# Mutating a minibinder against an archaeal PUA-like domain protein

The starting design was a helical minibinder of 94 residues, modelled with its second helix lying against the target, an archaeal rRNA small subunit methyltransferase F RNA-binding PUA-like domain-containing protein. Nothing here was measured; all structures and outcomes were predicted.

Target sequence: MQKLKALNSRELKELYKELERFGFNGKLDCIVLLSSKDKLYLLSRDYEKLDVSSLRINNKGMYFGKKEKDGLRLSIEGSQIINATKNVVELDKEGMEKWVSGSDVDFNHDTGYVIVKYGKDVLGCGRIVDNKLRNMVPKERRIKELVSARI

Starting binder sequence: GKMKKLFKMFIKLLIEAAKFGLVSLNEFFRFLEQADDIEDDDDEIVSSKELLELAKQLIKAMGKNSSKDDKDFKKAKKKLKKLEKMIKELIKSQ

In silico complex, binder last:
Amino acid sequence: MQKLKALNSRELKELYKELERFGFNGKLDCIVLLSSKDKLYLLSRDYEKLDVSSLRINNKGMYFGKKEKDGLRLSIEGSQIINATKNVVELDKEGMEKWVSGSDVDFNHDTGYVIVKYGKDVLGCGRIVDNKLRNMVPKERRIKELVSARI
Amino acid sequence: GKMKKLFKMFIKLLIEAAKFGLVSLNEFFRFLEQADDIEDDDDEIVSSKELLELAKQLIKAMGKNSSKDDKDFKKAKKKLKKLEKMIKELIKSQ
């Protein structure tokens, strides 16, 4: 059973500093929970007065992101909640096809975590190192070929 | 164990849905993120209930993107309903 703790004031300050990298200067009007695996979850304030451990099974909150040693890796929903405007990279069709199939994508950008988009679609959070957008999708979960033209 | 098999089935069906355009790329990656988060939980009772809900959400998303007469949607829905039944049986056995 995964144990959750609310972030203390120092941890919240560090989180907000990381969110500024993505252009967020507002306030997360939510309880922010941290798991033992460094995952962050957002929980509505209506749960503020409850023991979080008693709610774990059904009310862990919305997955927001993961603290990595070298930065913050936002979830897709996390990036949308903060309305990210910085460190957002837009792929062309070739780049999208590489990303979907699990290949790294050459991309001129500063090192760090970025939110990856193709058109209106947020595809996830990647990491740029040495002008390469590193794919983080496990091999067995990659789409090798698109069959339908609906996408 | 049994949960690993069910997760593999869900991921396989999710990939098929994306290949046939039954979900958008955004939806595919959102479902994949949620599946990864659920699989990361050590409590199999919790993760089995969460996977059941995720399977229901996938059927709903495909339905929003497809007509009821869509042949690919009907086939994918049938497979996911079978997965739901297997998850429900696992939950009852616990």
């Amino acid at each position: 059973m995964q144990k959750l703790k609310a972030l203390n004031s120092r941890e919240l300050k560090e989180l907000y500093k990381e969110l500024e990298r993505f252009g967020f200067n507002g306030k997360l009007d939510c309880i922010v929970l941290l798991s033992s695996k460094d995952k962050l979850y957002l929980l509505s304030r209506d749960y503020e007065k409850l023991d979080v451990s008693s709610l774990r099974i059904n009310n862990k909150g919305m997955y927001f992101g993961k603290k990595e040693k070298d930065g913050l890796r936002l979830s897709i929903e996390g990036s949308q909640i903060i309305n990210a405007t910085k460190n957002v990279v837009e792929l062309d069709k070739e780049g999208m096809e590489k990303w979907v199939s699990g290949s790294d994508v050459d991309f001129n950008h500063d090192t760090g975590y970025v939110i990856v988009k193709y058109g209106k679609d947020v595809l996830g959070c990647g990491r740029i190192v040495d002008n390469k957008l590193r794919n983080m999708v496990p091999k067995e979960r990659r789409i090798k070929e698109l069959v339908s033209a609906r996408i | 164990g049994k949960m690993k098999k069910l997760f593999k089935m869900f991921i396989k069906l999710l990939i098929e849905a994306a290949k046939f355009g039954l979900v958008s790329l955004n939806e595919f990656f959102r479902f994949l993120e949620q599946a990864d988060d659920i699989e990361d939980d050590d409590d199999e009772i919790v993760s089995s209930k969460e996977l059941l809900e995720l399977a229901k959400q996938l059927i709903k998303a495909m339905g929003k993107n497809s007509s009821k007469d869509d042949k690919d949607f009907k086939k994918a829905k049938k497979k996911l309903k079978k997965l739901e039944k297997m998850i429900k049986e696992l939950i009852k056995s616990q």

On that helix, Leu25 and Phe29 shared a hydrophobic patch around target Val100 and Leu123. Further along, the binder's Asp36 and Glu39 paired with target Arg141, while its Asp37 and Asp40 met target lysines. The first helix also leaned on Arg141.

## Design 1

Valine 23 was mutated to alanine and aspartate 72 to asparagine. Val23, in a loop, had grazed target Ile151; Asp72, in helix 4, had made no lasting contact. With these mutations, predicted affinity fell sharply. Neither new residue engaged the target, and binder Lys19 and Phe29 lost contacts with target Ser148 and Trp99, respectively. The contacts did not readily explain so large a loss.

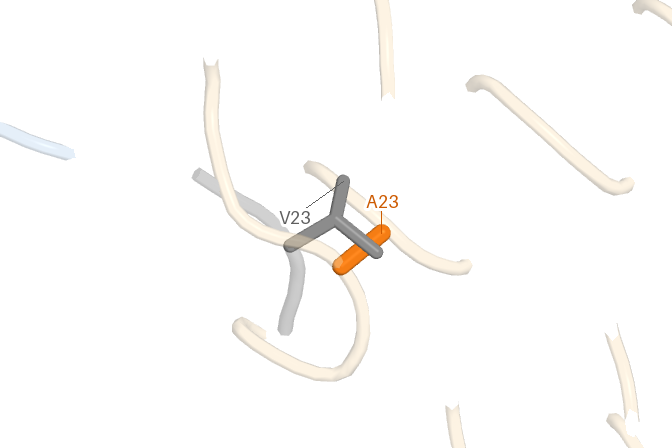
Valine 23 to alanine, with the old side chain gray and the new one orange; no target residue (otherwise blue) is near enough to draw. Here and below, any dashes link polar atoms that lie close in one sampled model; the description keeps to bonds found in a majority of the models.

## Design 2

Alanine 18 was mutated to tryptophan and leucine 25 to phenylalanine. Ala18, in helix 1, had brushed target Ile143, Leu146 and Ile151, while Leu25 had occupied the hydrophobic patch. This variant was predicted to be a far weaker binder than the starting design. It could not be placed reliably on the target, perhaps because one or both rings were too bulky.

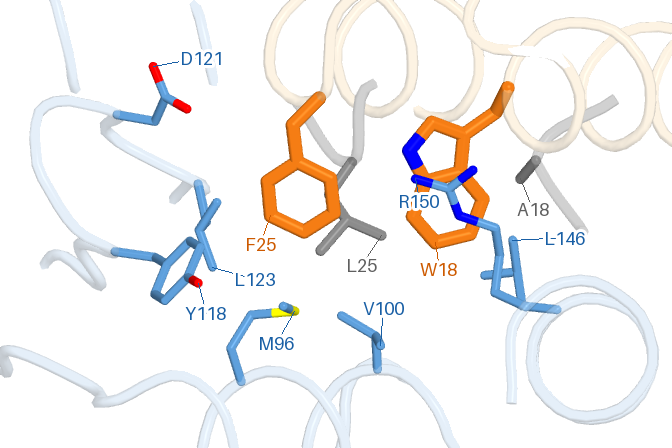
Leucine 25 to phenylalanine and alanine 18 to tryptophan, with target Met96, Val100, Leu123 and Leu146.

## Design 3

This design changed lysine 19 to arginine, phenylalanine 28 to lysine, leucine 32 to phenylalanine and aspartate 42 to serine. The old residues had contacted, in order, the target's Val147–Ser148 backbone, Ile143, Arg141 and, faintly, Lys37. If these mutations were introduced, binding was expected to weaken greatly. No dependable binding mode emerged; placing a charge against nonpolar Ile143 may have contributed.

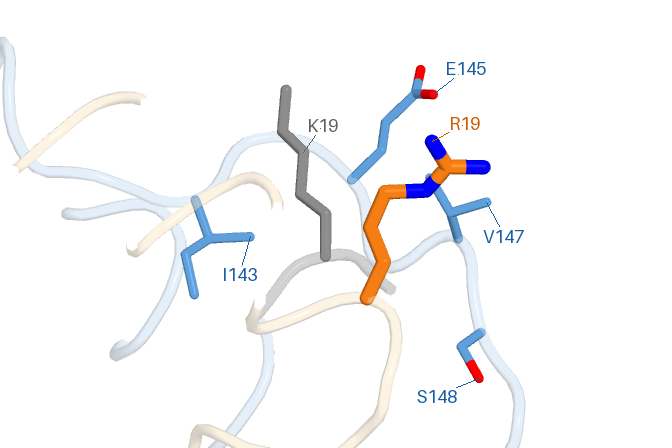
Lysine 19 to arginine, overlaid on the earlier design's pose, with target Ile143, Val147 and Ser148.

## Design 4

Helix 2 received leucine 25 to threonine, phenylalanine 28 to leucine and aspartate 37 to tyrosine. Leu25 had covered the hydrophobic patch and Phe28 target Ile143, while Asp37 had formed salt bridges with target Lys39 and Lys60. Against the starting design, the mutations were predicted to leave a much poorer binder. Its placement was uncertain, plausibly because it had shed both hydrophobic surface and a complementary charge.

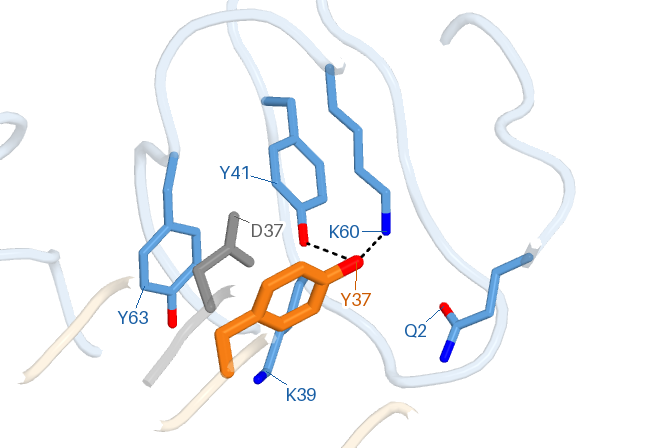
Aspartate 37 to tyrosine, with target Lys39, Tyr41, Lys60 and Tyr63.

## Design 5

Isoleucine 15 was mutated to lysine, leucine 32 to valine and valine 46 to glutamine. Ile15 and Leu32 had rested against target Arg141; Val46, in helix 3, had lacked a stable partner. The computed effect was to raise affinity, and all three mutations were carried forward.

Lys15 and Val32 both stayed against Arg141, and Lys15 added hydrogen bonds to the backbone of target Glu140 and Arg142. Gln46 just reached target Ile57. Lysine may have suited this loop because its hydrocarbon stem can pack while its amine reaches backbone carbonyls, although it was not tested alone.

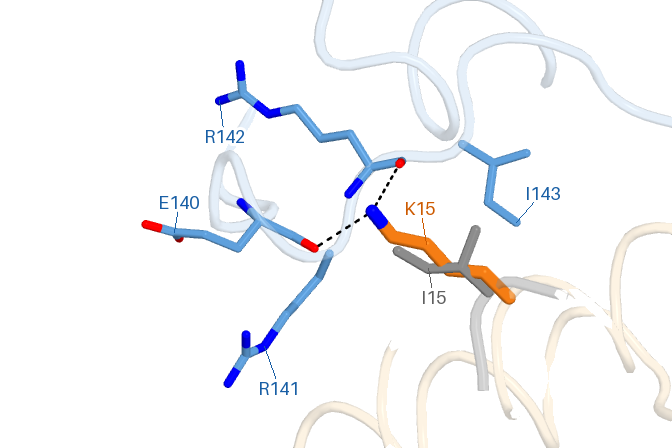
Isoleucine 15 to lysine, with target Glu140, Arg141, Arg142 and Ile143.

## Design 6

The mutations were isoleucine 11 to threonine, phenylalanine 20 to glutamate, valine 32 to isoleucine and aspartate 41 to asparagine. Ile11 and Val32 had flanked target Arg141, Phe20 had skimmed target Val147 and Arg150, and Asp41 had paired with target Lys60. With these changes, predicted affinity stayed about where it was, so design 5 was retained. Thr11 hydrogen-bonded to Arg141 and Ile32 still packed there, but Glu20 disengaged. Asn41 lost the Lys60 salt bridge while binder Glu50 gained one, suggesting that gains and losses cancelled.

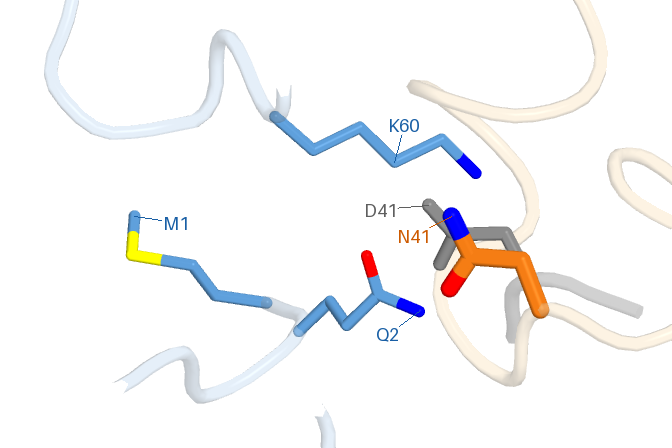
Aspartate 41 to asparagine, with target Met1, Gln2 and Lys60.

## Design 7

Lysine 19 was mutated to glutamate and asparagine 26 to threonine. Lys19 had by now only grazed target Val147; Asn26, early in helix 2, had contacted target Gln80, Asp121 and Val122. The variant was a stronger predicted binder than the best design so far, and replaced it.

Glu19 lay against target Ile143 and formed a backbone hydrogen bond with Val147. Thr26 kept the bond to the Val122 backbone and bonded to Asp121 through both backbone and side chain. Together these apparently outweighed a lost salt bridge between binder Arg30 and target Glu77.

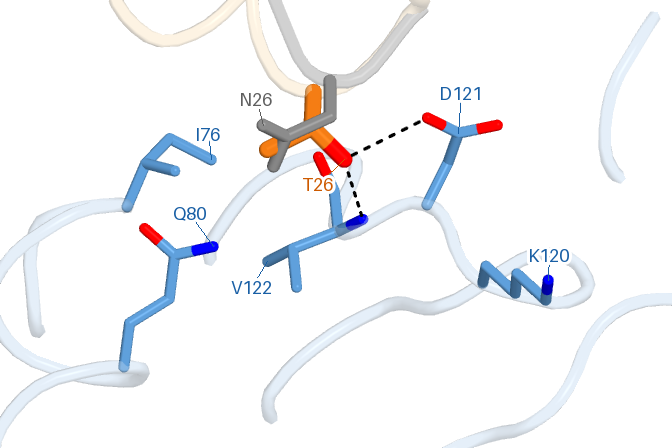
Asparagine 26 to threonine, with target Gln80, Asp121 and Val122.

## Design 8

Alanine 18 was mutated to arginine and phenylalanine 29 to methionine. Ala18 had lightly touched target Ile143 and Leu146, whereas Phe29 had nestled among target Ile76, Trp99, Val100, Leu123 and Val137. If both were introduced, binding was expected to weaken. Arg18 made only glancing contacts and Met29 retained just Leu123, suggesting that a flexible chain filled this site less well than a ring.

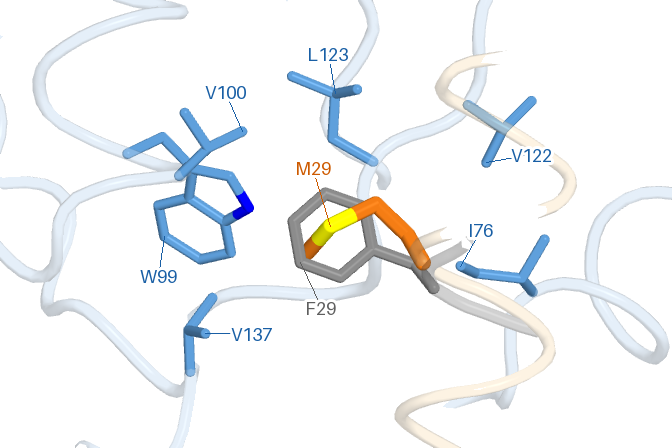
Phenylalanine 29 to methionine, with target Ile76, Trp99, Val100, Leu123 and Val137.

## Design 9

Phenylalanine 29, in the hydrophobic patch, was mutated to valine, and valine 32, beside target Arg141, to glutamate. Against the best design so far, this was predicted to leave a far poorer binder. No reliable complex was obtained. Valine probably underfilled the patch, and any attraction between Glu32 and Arg141 did not compensate.

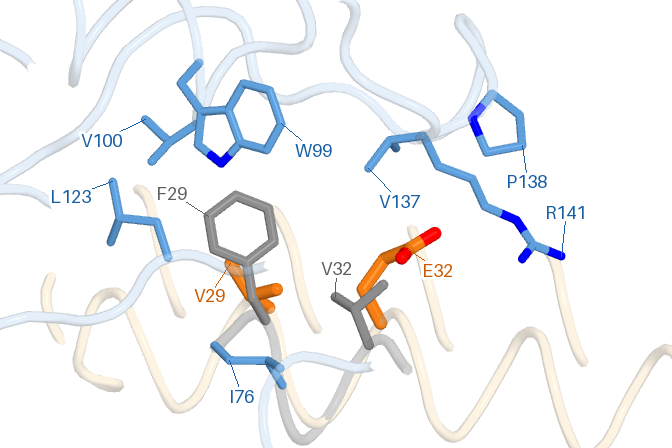
Phenylalanine 29 to valine and valine 32 to glutamate, with target Trp99, Leu123, Val137 and Arg141.

## Design 10

Phenylalanine 28 to asparagine was combined with phenylalanine 29 to valine. The two rings had covered target Ile143 and the hydrophobic patch. The computed effect was to lower affinity steeply. The binder found no convincing position, consistent with a need for large nonpolar surfaces on this stretch of helix 2.

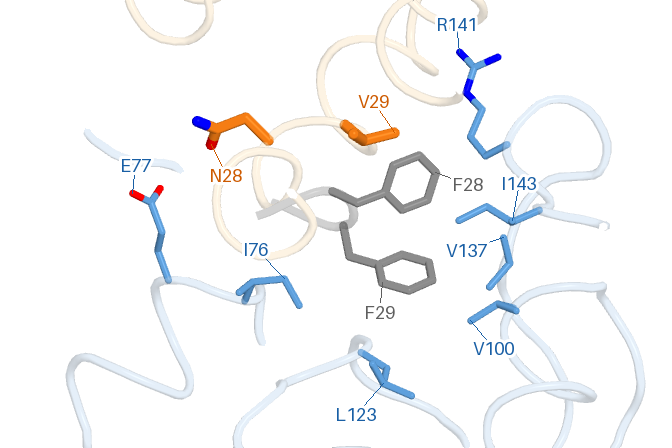
Phenylalanine 29 to valine and phenylalanine 28 to asparagine, overlaid on the earlier design's pose, with target Val100, Leu123 and Ile143.

## Design 11

This design changed alanine 18 to tryptophan, serine 24 to asparagine, glutamate 33 to methionine and aspartate 37 to tryptophan. Ala18 and Ser24 had made marginal contacts. Glu33 had hydrogen-bonded to the backbone of target Ile76, and Asp37 had engaged target Lys39, Tyr41 and Lys60. With these mutations, predicted affinity fell greatly. The binding mode was unresolved; added bulk and the loss of two acids were both plausible causes.

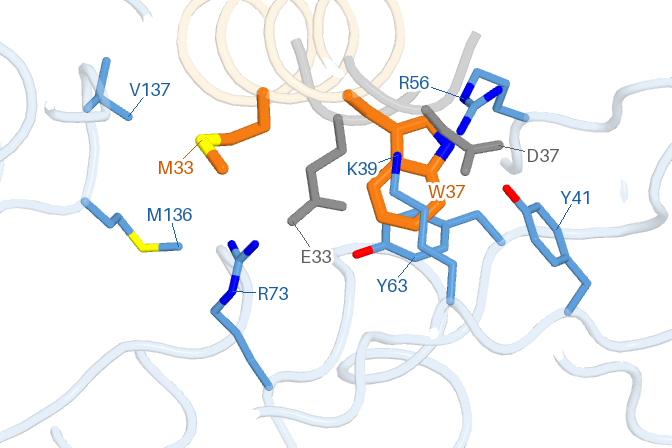
Aspartate 37 to tryptophan and glutamate 33 to methionine, with target Lys39, Tyr41, Arg56 and Tyr63.

## Design 12

The mutations were glutamate 19 to tyrosine, leucine 25 to glutamine, aspartate 43 to glutamate and glutamine 46 to isoleucine. Glu19 and Gln46 had bonded to the target backbone at Val147 and Ile57, respectively. Leu25 had lain against target Met96, Asp121 and Leu123, and Asp43 had brushed target Met1. The variant was a much weaker predicted binder than design 7. Its contacts could not be assigned, but polar Gln25 may have been a poor match for the hydrophobic patch.

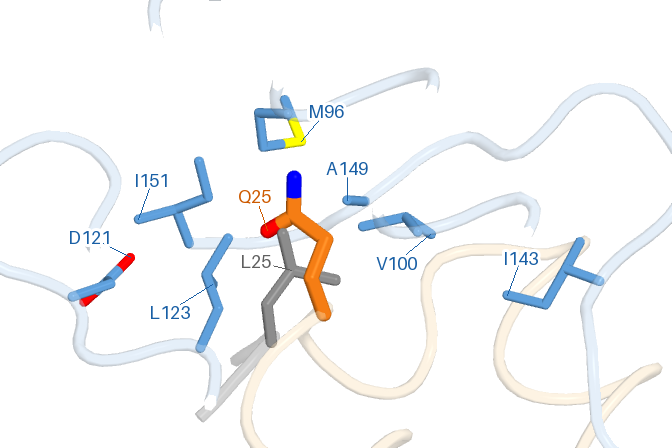
Leucine 25 to glutamine, with target Met96, Val100, Asp121 and Leu123.

## Design 13

Leucine 25 was mutated to phenylalanine, aspartate 36 to serine, glutamate 39 to arginine and glutamine 46 to asparagine. Leu25 had sat in the patch, both acids had paired with target Arg141, and Gln46 had bonded to target Ile57. If this set was introduced, binding was expected to weaken markedly.

The binder shifted. Phe25 reached target Tyr118, Leu146 and Arg150 but left Leu123, and Asn46 lost the Ile57 bond. Ser36 found no partner, and Arg39 paired with target Glu140. Losing both salt bridges to Arg141 probably contributed.

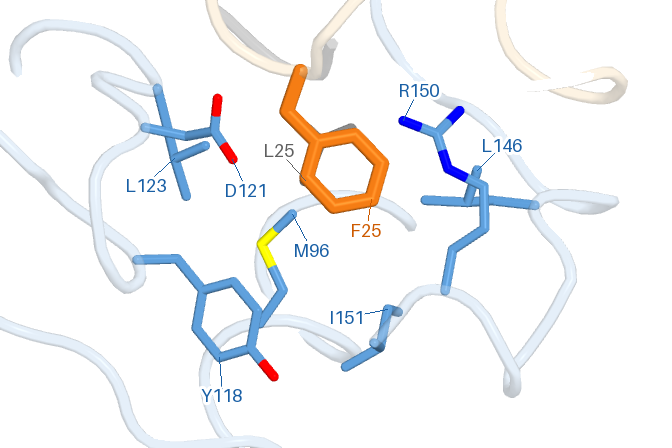
Leucine 25 to phenylalanine, with target Met96, Tyr118, Leu123, Leu146 and Arg150.

## Design 14

This design changed phenylalanine 28 to tyrosine, glutamine 34 to asparagine, aspartate 41 to asparagine and glutamate 53 to glutamine. Phe28 had covered target Ile143, Gln34 had grazed target Glu77, Asp41 had paired with target Arg56, and Glu53, in helix 3, had made no persistent contact. Against design 7, the mutations were predicted to leave a better binder, and all were kept.

Tyr28 preserved the ring packing and added a hydrogen bond to the backbone of target Arg141. Asn41 released Arg56, but Asn34 hydrogen-bonded to it and Gln53 settled against it. Either region could have supplied the gain.

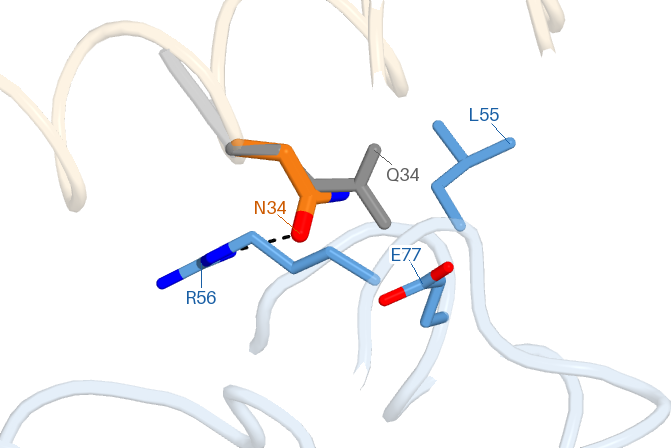
Glutamine 34 to asparagine, with target Leu55, Arg56 and Glu77.

## Design 15

Phenylalanine 20 was mutated to glutamine, phenylalanine 31 to leucine and valine 32 to leucine. Phe20 had contacted target Val147 and Arg150, Phe31 target Leu55, and Val32 target Arg141. The computed effect was to lower affinity relative to design 14. Leu32 still met Arg141, but Gln20 scarcely reached Val147, and binder Arg30, Leu31 and Asn34 no longer lay against Leu55. Lost aromatic packing was the likely cost.

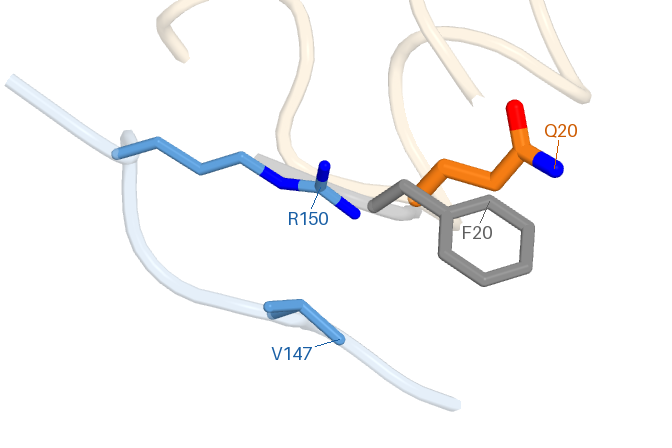
Phenylalanine 20 to glutamine, with target Val147 and Arg150.

## The final design and what the target favored

Design 14, which also carried the mutations of designs 5 and 7, was the best overall. Its interface was modelled with confidence, and it was predicted to bind far better than the starting design.

Final binder sequence: GKMKKLFKMFIKLLKEAAEFGLVSLTEYFRFVENADDIEDNDDEIQSSKELLQLAKQLIKAMGKNSSKDDKDFKKAKKKLKKLEKMIKELIKSQ

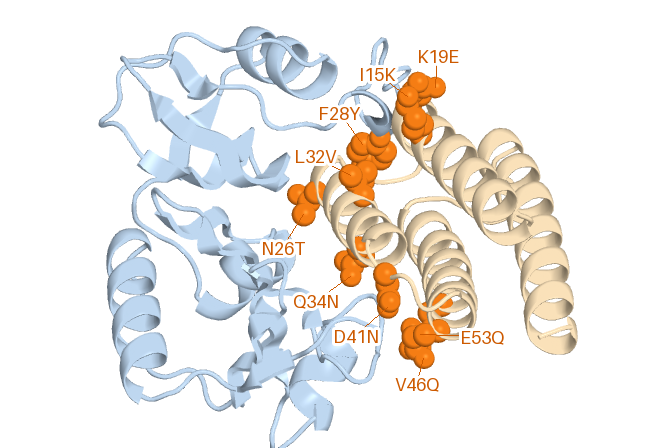
The final complex, with the target pale blue, the binder pale orange and side chains that differ from the start as orange spheres.

Because mutations always came in groups, preferences at single positions remained inferences. The predictions favored a hydrophobic center on helix 2: leucine at 25 and phenylalanine at 29 around target Leu123, and an aromatic ring at 28 against target Ile143. They also favored acids at 36 and 39 for target Arg141, and at 37 for target Lys39. Hydrogen bonds from the binder's Lys15, Thr26, Tyr28 and Asn34 accompanied the gains, its Phe20 and Phe31 appeared worth keeping, and position 32 accommodated several aliphatic residues. The predictions disfavored designs with bulky residues at 18, polar or aromatic residues at 25, nonaromatic residues at 28 or 29, or fewer acids on helix 2 to meet the target's basic surface.